# Mutating an antibody against a Nesterenkonia metal-binding protein

The target was a TIGR03085 family metal-binding protein from Nesterenkonia.

Target sequence: MESTAARERHSLATALSQVSPDAPTLCEGWAARDLALHIVTRDRRPDALLSTQLPLLSGLGRRRLAPLEALSYDELVDRVAEGPGRGSPSSRRVVNDLMNSAEFYIHTEDVLRAQPAYSPQQKRPISEALRRKLWNQSTKTFFALAARKQRHRLTYRAPGFGPVTLGRRADPPAHIEGDVEDLVLWASGREGAAEVQLTAD

Starting antibody Fv, with heavy (H:) and light (L:) chains each numbered sequentially: VH: QVQLQQPGAELVQPGTSVRLSCKASGYISTEDEMHWVKQRPGQGLEWIGEIYPGDGKTNYNEKFKTKATLTVDKSSSTAYMQLSSLTSEDSAVYYCTREKEFGLGFDYWGQGTLVTVSA VL: DIQMTQSPASLSASVGETVTITCRASGNVSLKVAWYQQKQGKSPQLLVYNTDDLADGVPSRFSGSESGTQYSLKINSLQPEDFGSYYCQHHLNVPLTFGSGTKLELK

Here is the predicted structure of the unmutated complex.
């Protein structure tokens, strides 16, 4: 059927369609339009995006991005939902689907949880398949990075999963508990929007 | 490219101490971990302990806690292990090895120092 | 302390065969399991980390997997350079124990 990443892409597109282009996101400095443009650019012109990061290529990169930057917000959101298209190299890579699931989940919450009316009671449900993918990826990436940044040996606990301990073995132990999706948001830098309980030993 | 340089052999007398060196060349982040491993002739691998070069903190296998002392000299990029009160049970090859941050296994190994405790 | 119970202790096989070596962890190691190859008179070399990630330069005929507390190293289509000793290790908590080793010999 439809992949978990494709479902989360559609969730992001839906969230974007329900807000104005200047609505806030959890991504500092980005409004909803900026986030939409980022996704479409990564899907369709990753070469041009990389070029804008290099001093000698920045003019070429901006010229290649100008057609995307000229799109209306509604057009950008349609392109977010559509994705990279059949010929795109990113659609052929096996690993990209797993990374894209977490990215789309996080960015959907970047839109939803940043709105002034958001409250924890409005937290959207997610599938068990997505929850498992988020957990498996994060134990290899975000959870370890966050533990090192916090200077704690962190034990991550979520309902339905065995605890995972990460960080330097010489750092003081601590525990963090919450739903998988909130642990992922916390570990990816969205601490203020995440419903977690951090407890030092 | 990371290389860990160890002296090939040390011949020592029982009851004495020896300090083994492990000099790193190439890039090593202060977030990497250094480890020491013992292997007696014809036998398996035994983890001795670890040291964090950034702050010098250590953890030891309890079996080696009174036998081995790990230190680092950051200015020379050299890790040291001192073995005390040597006996014949200490005759072995001792490897230094690196664990890259995030627990990625021991990806670079020294060639090992053969310590022989003479009778 | 978490123990890594490795089996078999020795294994004879021919070039071209497929072999599997196993380690059972006595507790949760959070997939922090590595596999090493050691050829006679040489230092160990990392093959697999995080249970199933291949180290740089390791041929794709090597693979790691897990089922519960059991961890496996599989070598497809053995080559002459694959004979030697193999060790598993966990990296979760102190002490970072190794399995007892498996000697893989040419039949």
């Amino acid at each position: 059927m439809e992949s978990t990443a494709a479902r989360e892409r559609h969730s992001l597109a839906t969230a974007l369609s329900q807000v104005s282009p200047d609505a806030p996101t959890l991504c500092e400095g980005w409004a909803a339009r900026d986030l939409a443009l980022h996704i479409v650019t990564r899907d369709r012109r990753p070469d041009a995006l990389l070029s804008t990061q290099l001093p000698l290529l920045s003019g070429l990169g901006r010229r290649r991005l100008a057609p995307l930057e000229a799109l209306s917000y509604d057009e950008l959101v349609d392109r977010v939902a559509e994705g990279p298209g059949r010929g795109s190299p990113s659609s052929r890579r096996v690993v990209n689907d797993l990374m894209n699931s977490a990215e789309f989940y996080i960015h959907t919450e970047d839109v939803l949880r940043a709105q002034p009316a958001y409250s924890p009671q409005q937290k959207r449900p997610i599938s068990e398949a997505l929850r498992r993918k988020l957990w498996n990826q994060s134990t290899k990436t975000f959870f370890a990075l966050a533990a090192r940044k916090q200077r704690h040996r962190l034990t991550y606990r979520a309902p339905g999963f065995g605890p995972v301990t990460l960080g330097r073995r010489a750092d003081p132990p601590a525990h963090i508990e919450g739903d998988v999706e909130d642990l992922v948001l916390w570990a990816s830098g969205r601490e203020g929007a995440a419903e977690v309980q951090l407890t030092a030993d | 490219q990371v290389q860990l340089q160890q002296p090939g052999a040390e011949l020592v007398q029982p009851g004495t101490s020896v300090r083994l060196s492990c000099k790193a060349s190439g890039y090593i982040s202060t977030e990497d971990e250094m480890h020491w491993v013992k292997q007696r002739p014809g036998q398996g691998l035994e983890w001795i302990g670890e040291i964090y070069p950034g702050d010098g903190k250590t953890n030891y296998n309890e079996k080696f806690k009174t036998k081995a002392t790990l230190t680092v000299d950051k200015s020379s990029s050299t890790a040291y292990m001192q073995l005390s009160s040597l006996t014949s049970e200490d005759s072995a090859v001792y490897y230094c090895t690196r664990e890259k941050e995030f627990g990625l296994g021991f990806d670079y190994w020294g060639q090992g120092t053969l310590v022989t405790v003479s009778a | 302390d978490i123990q890594m119970t490795q089996s078999p202790a020795s294994l004879s096989a021919s070039v071209g065969e497929t072999v599997t070596i196993t380690c059972r962890a006595s507790g949760n190691v959070s997939l922090k399991v590595a596999w090493y190859q050691q050829k006679q008179g040489k230092s160990p070399q990392l093959l697999v980390y995080n249970t199933d990630d291949l180290a740089d330069g390791v041929p794709s005929r090597f693979s790691g997997s897990e089922s519960g507390t059991q961890y496996s190293l599989k070598i497809n289509s053995l080559q002459p350079e694959d004979f030697g000793s193999y060790y598993c290790q966990h990296h979760l908590n102190v002490p970072l124990t190794f399995g007892s080793g498996t000697k893989l010999e040419l039949k």

All structures here, and all verdicts on whether binding rose, fell or held, came from computation rather than measurement.

## H:G103E

H:G103E, in CDR-H3, was computed to be favorable. The glycine had made no consistent contact. Glutamate formed a salt bridge with the target's Arg153, rested against Leu166 and hydrogen-bonded to the Gly167 backbone, while H:Asp55 gained a salt bridge with Arg151. An acid probably suited this arginine-rich surface, and the mutant became the parent.

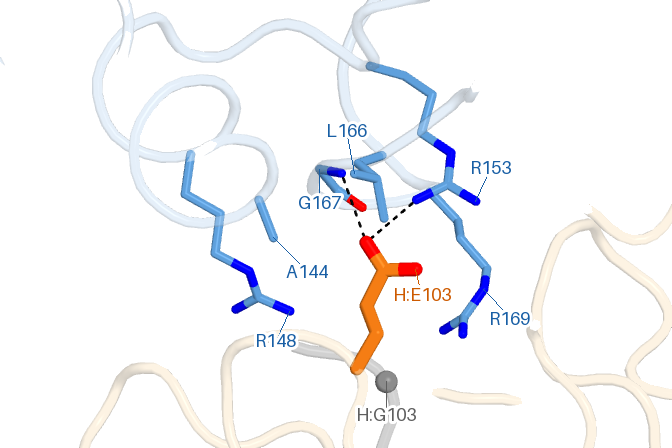
H:G103E near Arg153, Leu166 and Gly167, with the old side chain gray, the new one orange and target residues blue. Here and below, any dashes link polar atoms that lie close in one sampled model; the text counts only contacts that most of the models share.

## H:Y52N/L:D52T

Computed binding went down with H:Y52N/L:D52T. In CDR-H2, the tyrosine had lain against the target's Arg168 and Ala170 and hydrogen-bonded to the Arg169 backbone. Asparagine only grazed Arg168, and the H:Asp55 bridge to Arg151 disappeared. Light-chain position 52, in CDR-L2, had no persistent contact in either parent or mutant, so suspicion fell on the missing ring.

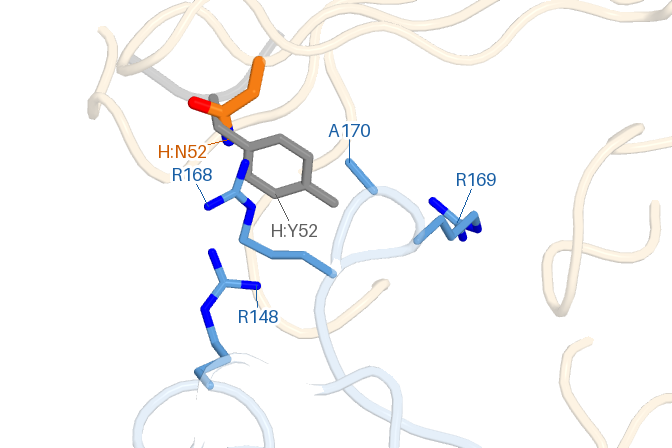
H:Y52N beside the target's Arg168, Arg169 and Ala170.

## H:Y52N

On its own, H:Y52N was also computed to be unfavorable. The tyrosine's contacts again shrank to a brush with Arg168, and salt bridges from H:Glu33 to Arg148 and H:Asp55 to Arg151 were lost. Asparagine can form hydrogen bonds, but it seemed too small to cover this target loop.

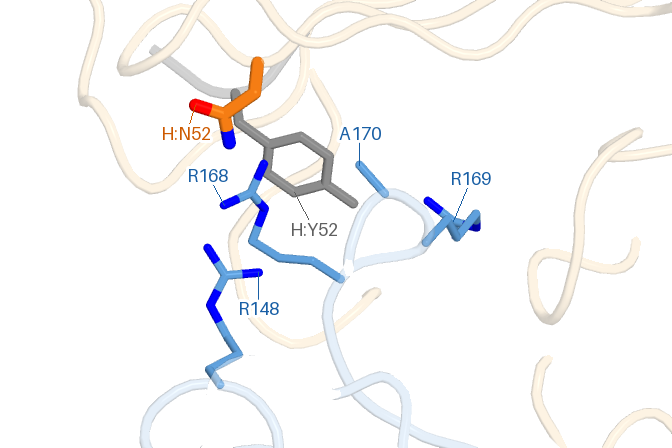
H:Y52N with target residues Arg148, Arg168, Arg169 and Ala170.

## L:L92N

L:L92N left computed binding essentially unchanged, and the parent stayed. This CDR-L3 leucine had used its backbone to hydrogen-bond with the target's Arg153 and Arg169. Asparagine kept only the Arg153 bond, L:Lys32 came close to the like-charged Arg153, and H:Asp55 lost Arg151. These small setbacks had no evident net cost.

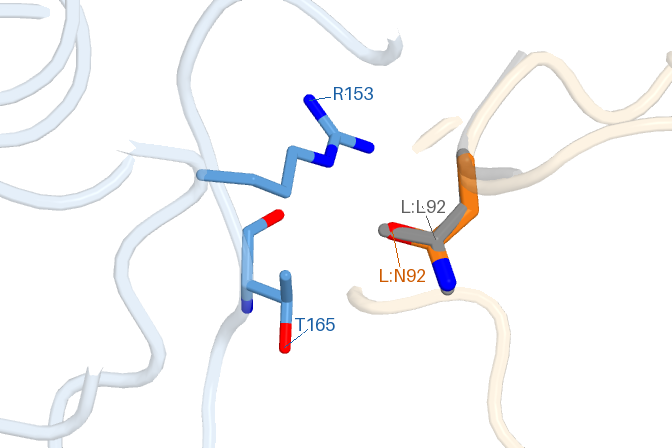
L:L92N near the target's Arg153 and Thr165.

## L:L92F

Computed binding also held level with L:L92F. Phenylalanine preserved both backbone hydrogen bonds and added a contact with the target's Thr165, but did not displace the parent. A position that binds through its main chain can plausibly accept quite different side chains.

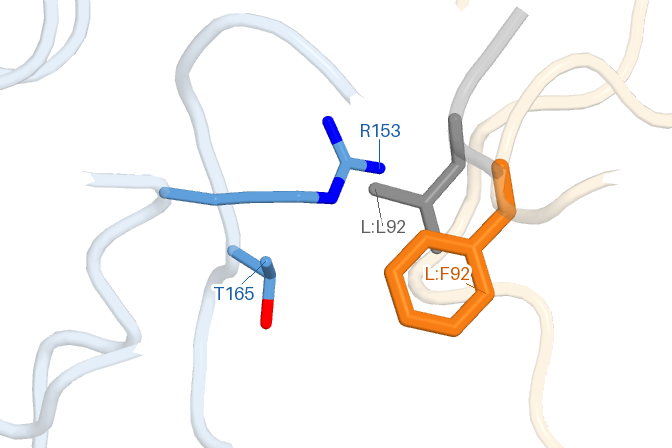
L:L92F alongside target residues Arg153 and Thr165.

## H:E50D/H:E99D

H:E50D/H:E99D sent computed binding sharply down. Both glutamates, in CDR-H2 and CDR-H3 respectively, had formed salt bridges with the target's Arg169. Aspartate keeps the charge but is one carbon shorter, so the pair may have fallen short of the arginine. The mutant could not be placed reliably on the target, leaving its contacts unknown.

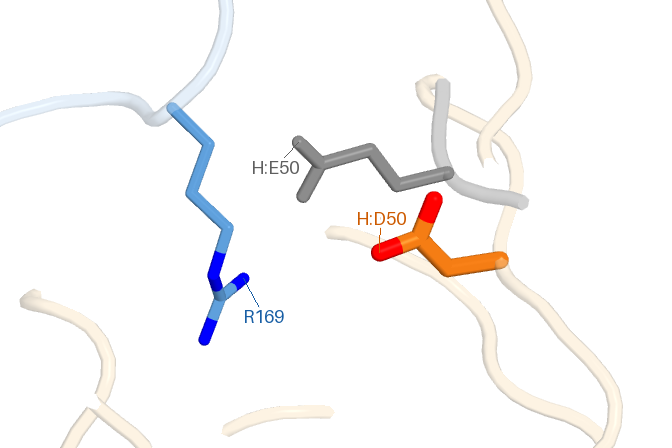
H:E50D shown with the target's Arg169.

## H:E31V/H:E33Y

The pair H:E31V/H:E33Y was computed to be strongly unfavorable. These CDR-H1 glutamates had both paired with Arg148 on a target helix, and H:Glu31 had also bonded to it through its backbone. No trustworthy complex emerged for the mutant. Removing both charges was a likely cause, although the tyrosine's bulk could also have mattered.

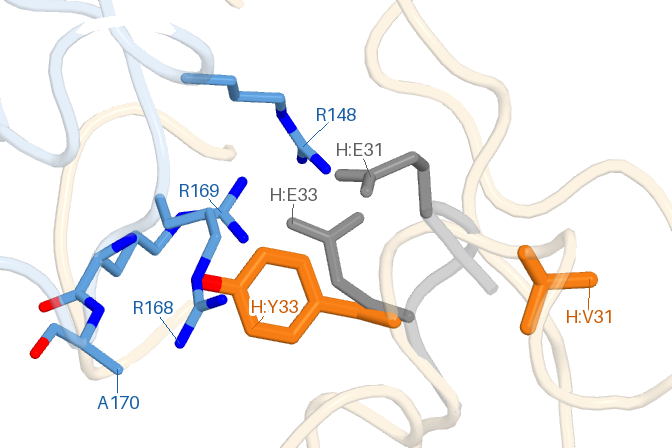
H:E31V/H:E33Y laid onto the parent's pose, near Arg148, Arg168 and Arg169.

## H:K57W/L:L96Y

Computed binding fell steeply with H:K57W/L:L96Y. The CDR-H2 lysine had touched the target's Ala170 while sitting near the like-charged Arg168, and the CDR-L3 leucine had lain against Arg169. The mutant's binding mode was uncertain. Any relief of repulsion may have been outweighed by crowding from the larger rings, but neither mutation could be blamed individually.

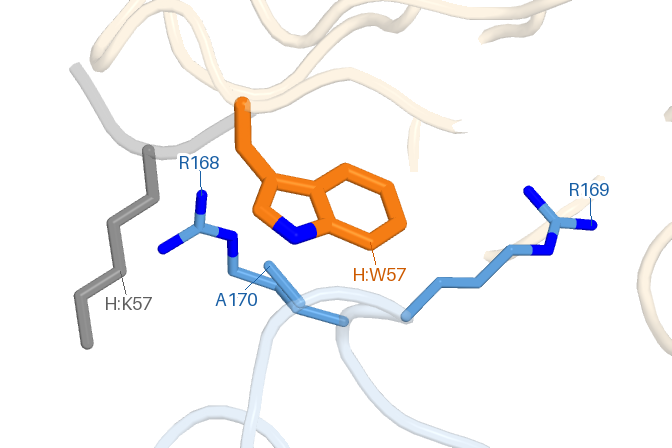
H:K57W next to the target's Arg168, Arg169 and Ala170.

## H:E99D

H:E99D alone was computed to be roughly neutral and was not kept. Aspartate lost the glutamate's salt bridge with Arg169, and the L:Leu92 backbone let go of the same arginine. That bridge therefore looked dispensable, suggesting that the earlier double mutant had suffered from H:E50D or from shortening both acids at once.

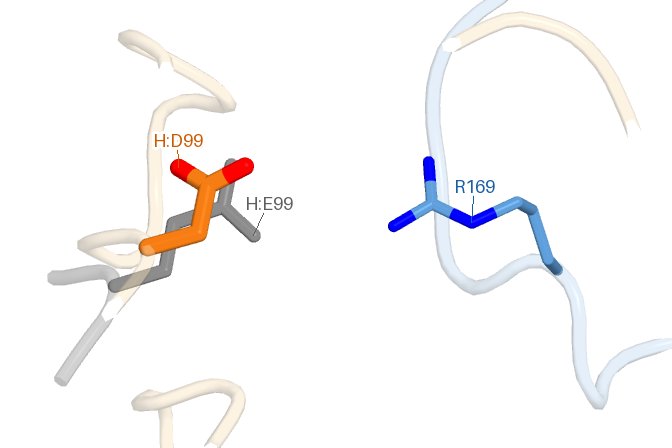
H:E99D and the target's Arg169.

## L:V94W

L:V94W was computed to be highly unfavorable. The CDR-L3 valine had sat against the target's Arg169, and with tryptophan there was no dependable model of the complex. The big indole probably did not fit beside an arginine already surrounded by both antibody chains.

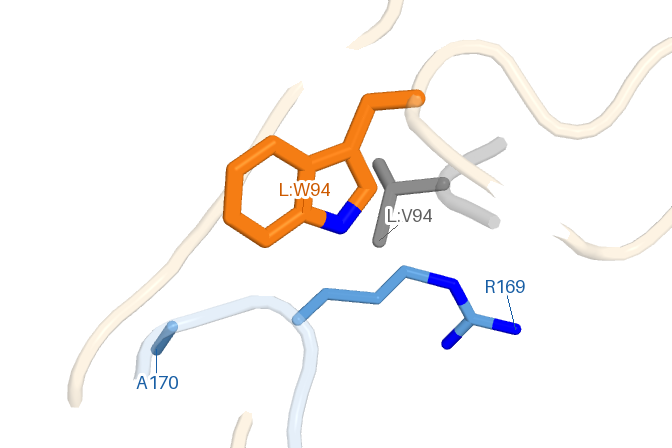
L:V94W near target residues Arg169 and Ala170.

## H:Y52L/H:F102N

With H:Y52L/H:F102N, computed binding went down. Leucine traded the tyrosine's hold on the Arg168–Ala170 loop for a glancing contact with Ala170. In CDR-H3, H:Phe102 had rested on the target's helical Ala144 and Leu145, whereas asparagine met Arg168 and Arg169 and bonded to the latter's backbone.

The antibody shifted position. H:Glu101 and H:Glu103 took over Arg148 from H:Glu31 and H:Glu33, H:Glu31 turned to Arg168, and H:Asp55 lost Arg151. The new salt bridges apparently could not make up for what went with the two rings.

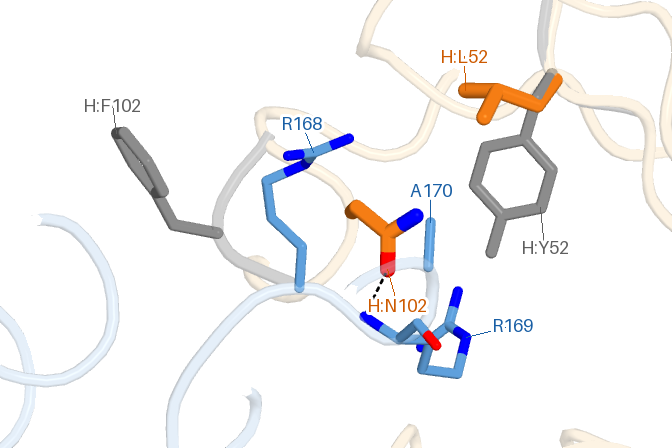
H:Y52L/H:F102N near Arg168, Arg169 and Ala170, with the parent laid onto the mutant's pose.

## L:L92V

Computed binding went up with L:L92V, which became the new parent. Valine kept the backbone bonds to Arg153 and Arg169. In CDR-L1, L:Asn28 gained a hydrogen bond to the target's Pro163 backbone and L:Ser30 met Val164, although H:Phe102 left Ala144. The compact, branched side chain may have let the neighboring loop settle closer than leucine, asparagine or phenylalanine had.

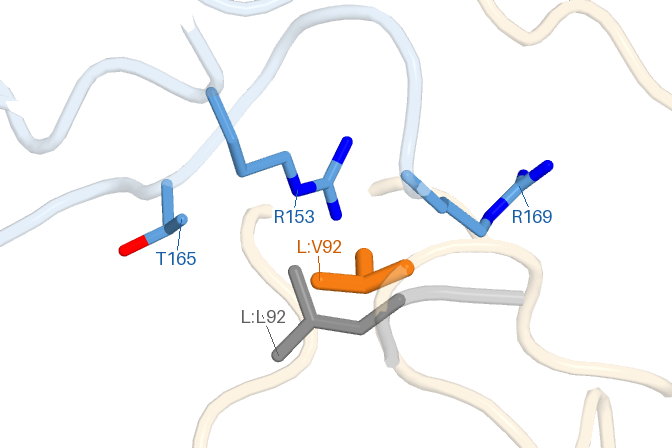
L:L92V with the target's Arg153, Thr165 and Arg169.

## H:N59F/L:D53V

H:N59F/L:D53V lowered computed binding. In CDR-H2, phenylalanine pressed against Arg169 and Ala170, which asparagine had only skimmed. H:Phe102 also gained contact with Arg148, but H:Lys57 lost Ala170, and L:Val92 and L:Val94 lost Arg169. In CDR-L2, valine gave up the aspartate's salt bridge with the target's Lys140. Either the lost charge or the displaced neighbors could have been responsible.

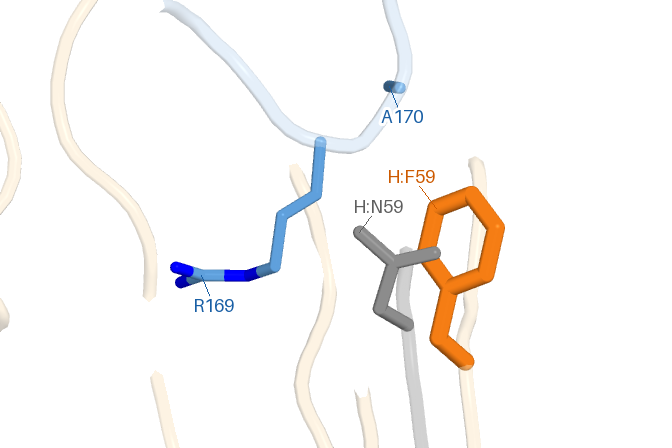
H:N59F beside target residues Arg169 and Ala170.

## L:K32R/L:V92N

L:K32R/L:V92N was computed to be favorable, and both mutations were carried forward. Like the lysine before it, the CDR-L1 arginine bonded to the target's Thr139 backbone and touched Leu166. Asparagine retained both main-chain bonds and added a hydrogen bond to the Thr165 backbone. Elsewhere, H:Glu33 paired with Arg169, H:Phe102 met Arg148 and L:Leu31 met Lys140.

Asparagine had been neutral against leucine in an earlier parent, so the gain may have come from the arginine or from the combination.

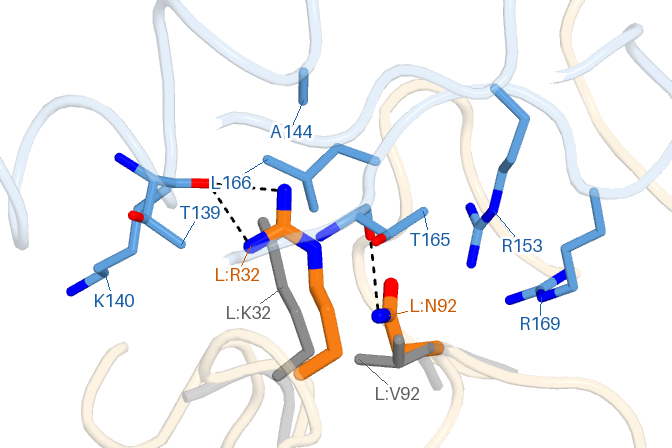
L:K32R/L:V92N among the target's Thr139, Arg153, Thr165, Leu166 and Arg169.

## L:T51V

L:T51V raised computed binding and was kept. Neither threonine nor the similarly shaped valine made a lasting target contact from this CDR-L2 position. H:Phe102 even lost Arg148, and H:Glu103 lost its bridge to Arg153, so the contacts did not explain the gain.

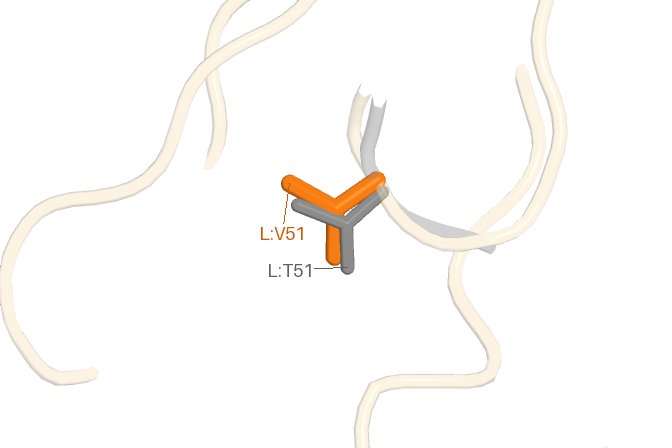
L:T51V, with no target residue near enough to be drawn.

## The resulting antibody

The best design carried H:G103E/L:K32R/L:T51V/L:L92N. Its computed binding was far above that of the starting antibody, and its interface was modelled with confidence.

Final sequence: VH: QVQLQQPGAELVQPGTSVRLSCKASGYISTEDEMHWVKQRPGQGLEWIGEIYPGDGKTNYNEKFKTKATLTVDKSSSTAYMQLSSLTSEDSAVYYCTREKEFELGFDYWGQGTLVTVSA VL: DIQMTQSPASLSASVGETVTITCRASGNVSLRVAWYQQKQGKSPQLLVYNVDDLADGVPSRFSGSESGTQYSLKINSLQPEDFGSYYCQHHNNVPLTFGSGTKLELK

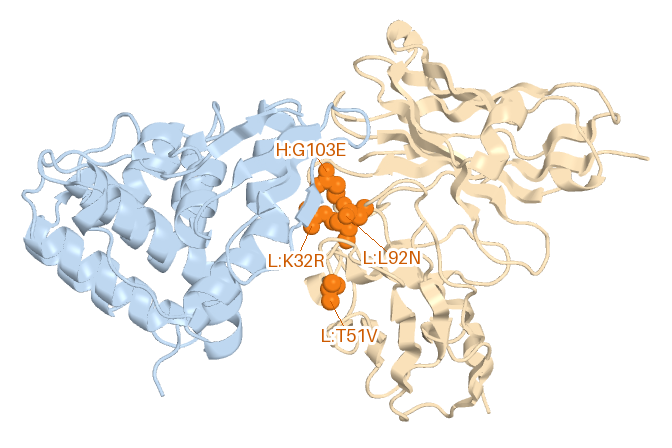
The final complex, with the target pale blue, the antibody pale orange and side chains that differ from the start as orange spheres.

## What this target wants

The predictions favored acids facing the target's basic residues. In the final model, H:Glu50 and H:Glu99 paired with Arg169, H:Glu33 and H:Glu103 with Arg148, H:Asp55 with Arg168, and L:Asp52 and L:Asp53 with Lys140. These bridges were not all essential, since H:Glu99 could be shortened alone at little computed cost.

They also favored an aromatic H:Tyr52 across the Arg168–Ala170 loop and modest aliphatic side chains at L:Val94 and L:Leu96 beside Arg169. H:Phe102 supplied a hydrophobic contact with Leu145, though its contribution was never isolated. Light-chain position 92 worked largely through its backbone and did best as valine, or as asparagine together with L:Arg32.

The changes to avoid, by these predictions, were shortening both acids at Arg169, replacing both CDR-H1 glutamates, giving up the H:Tyr52 ring and adding bulk around Arg169, most clearly at L:Val94.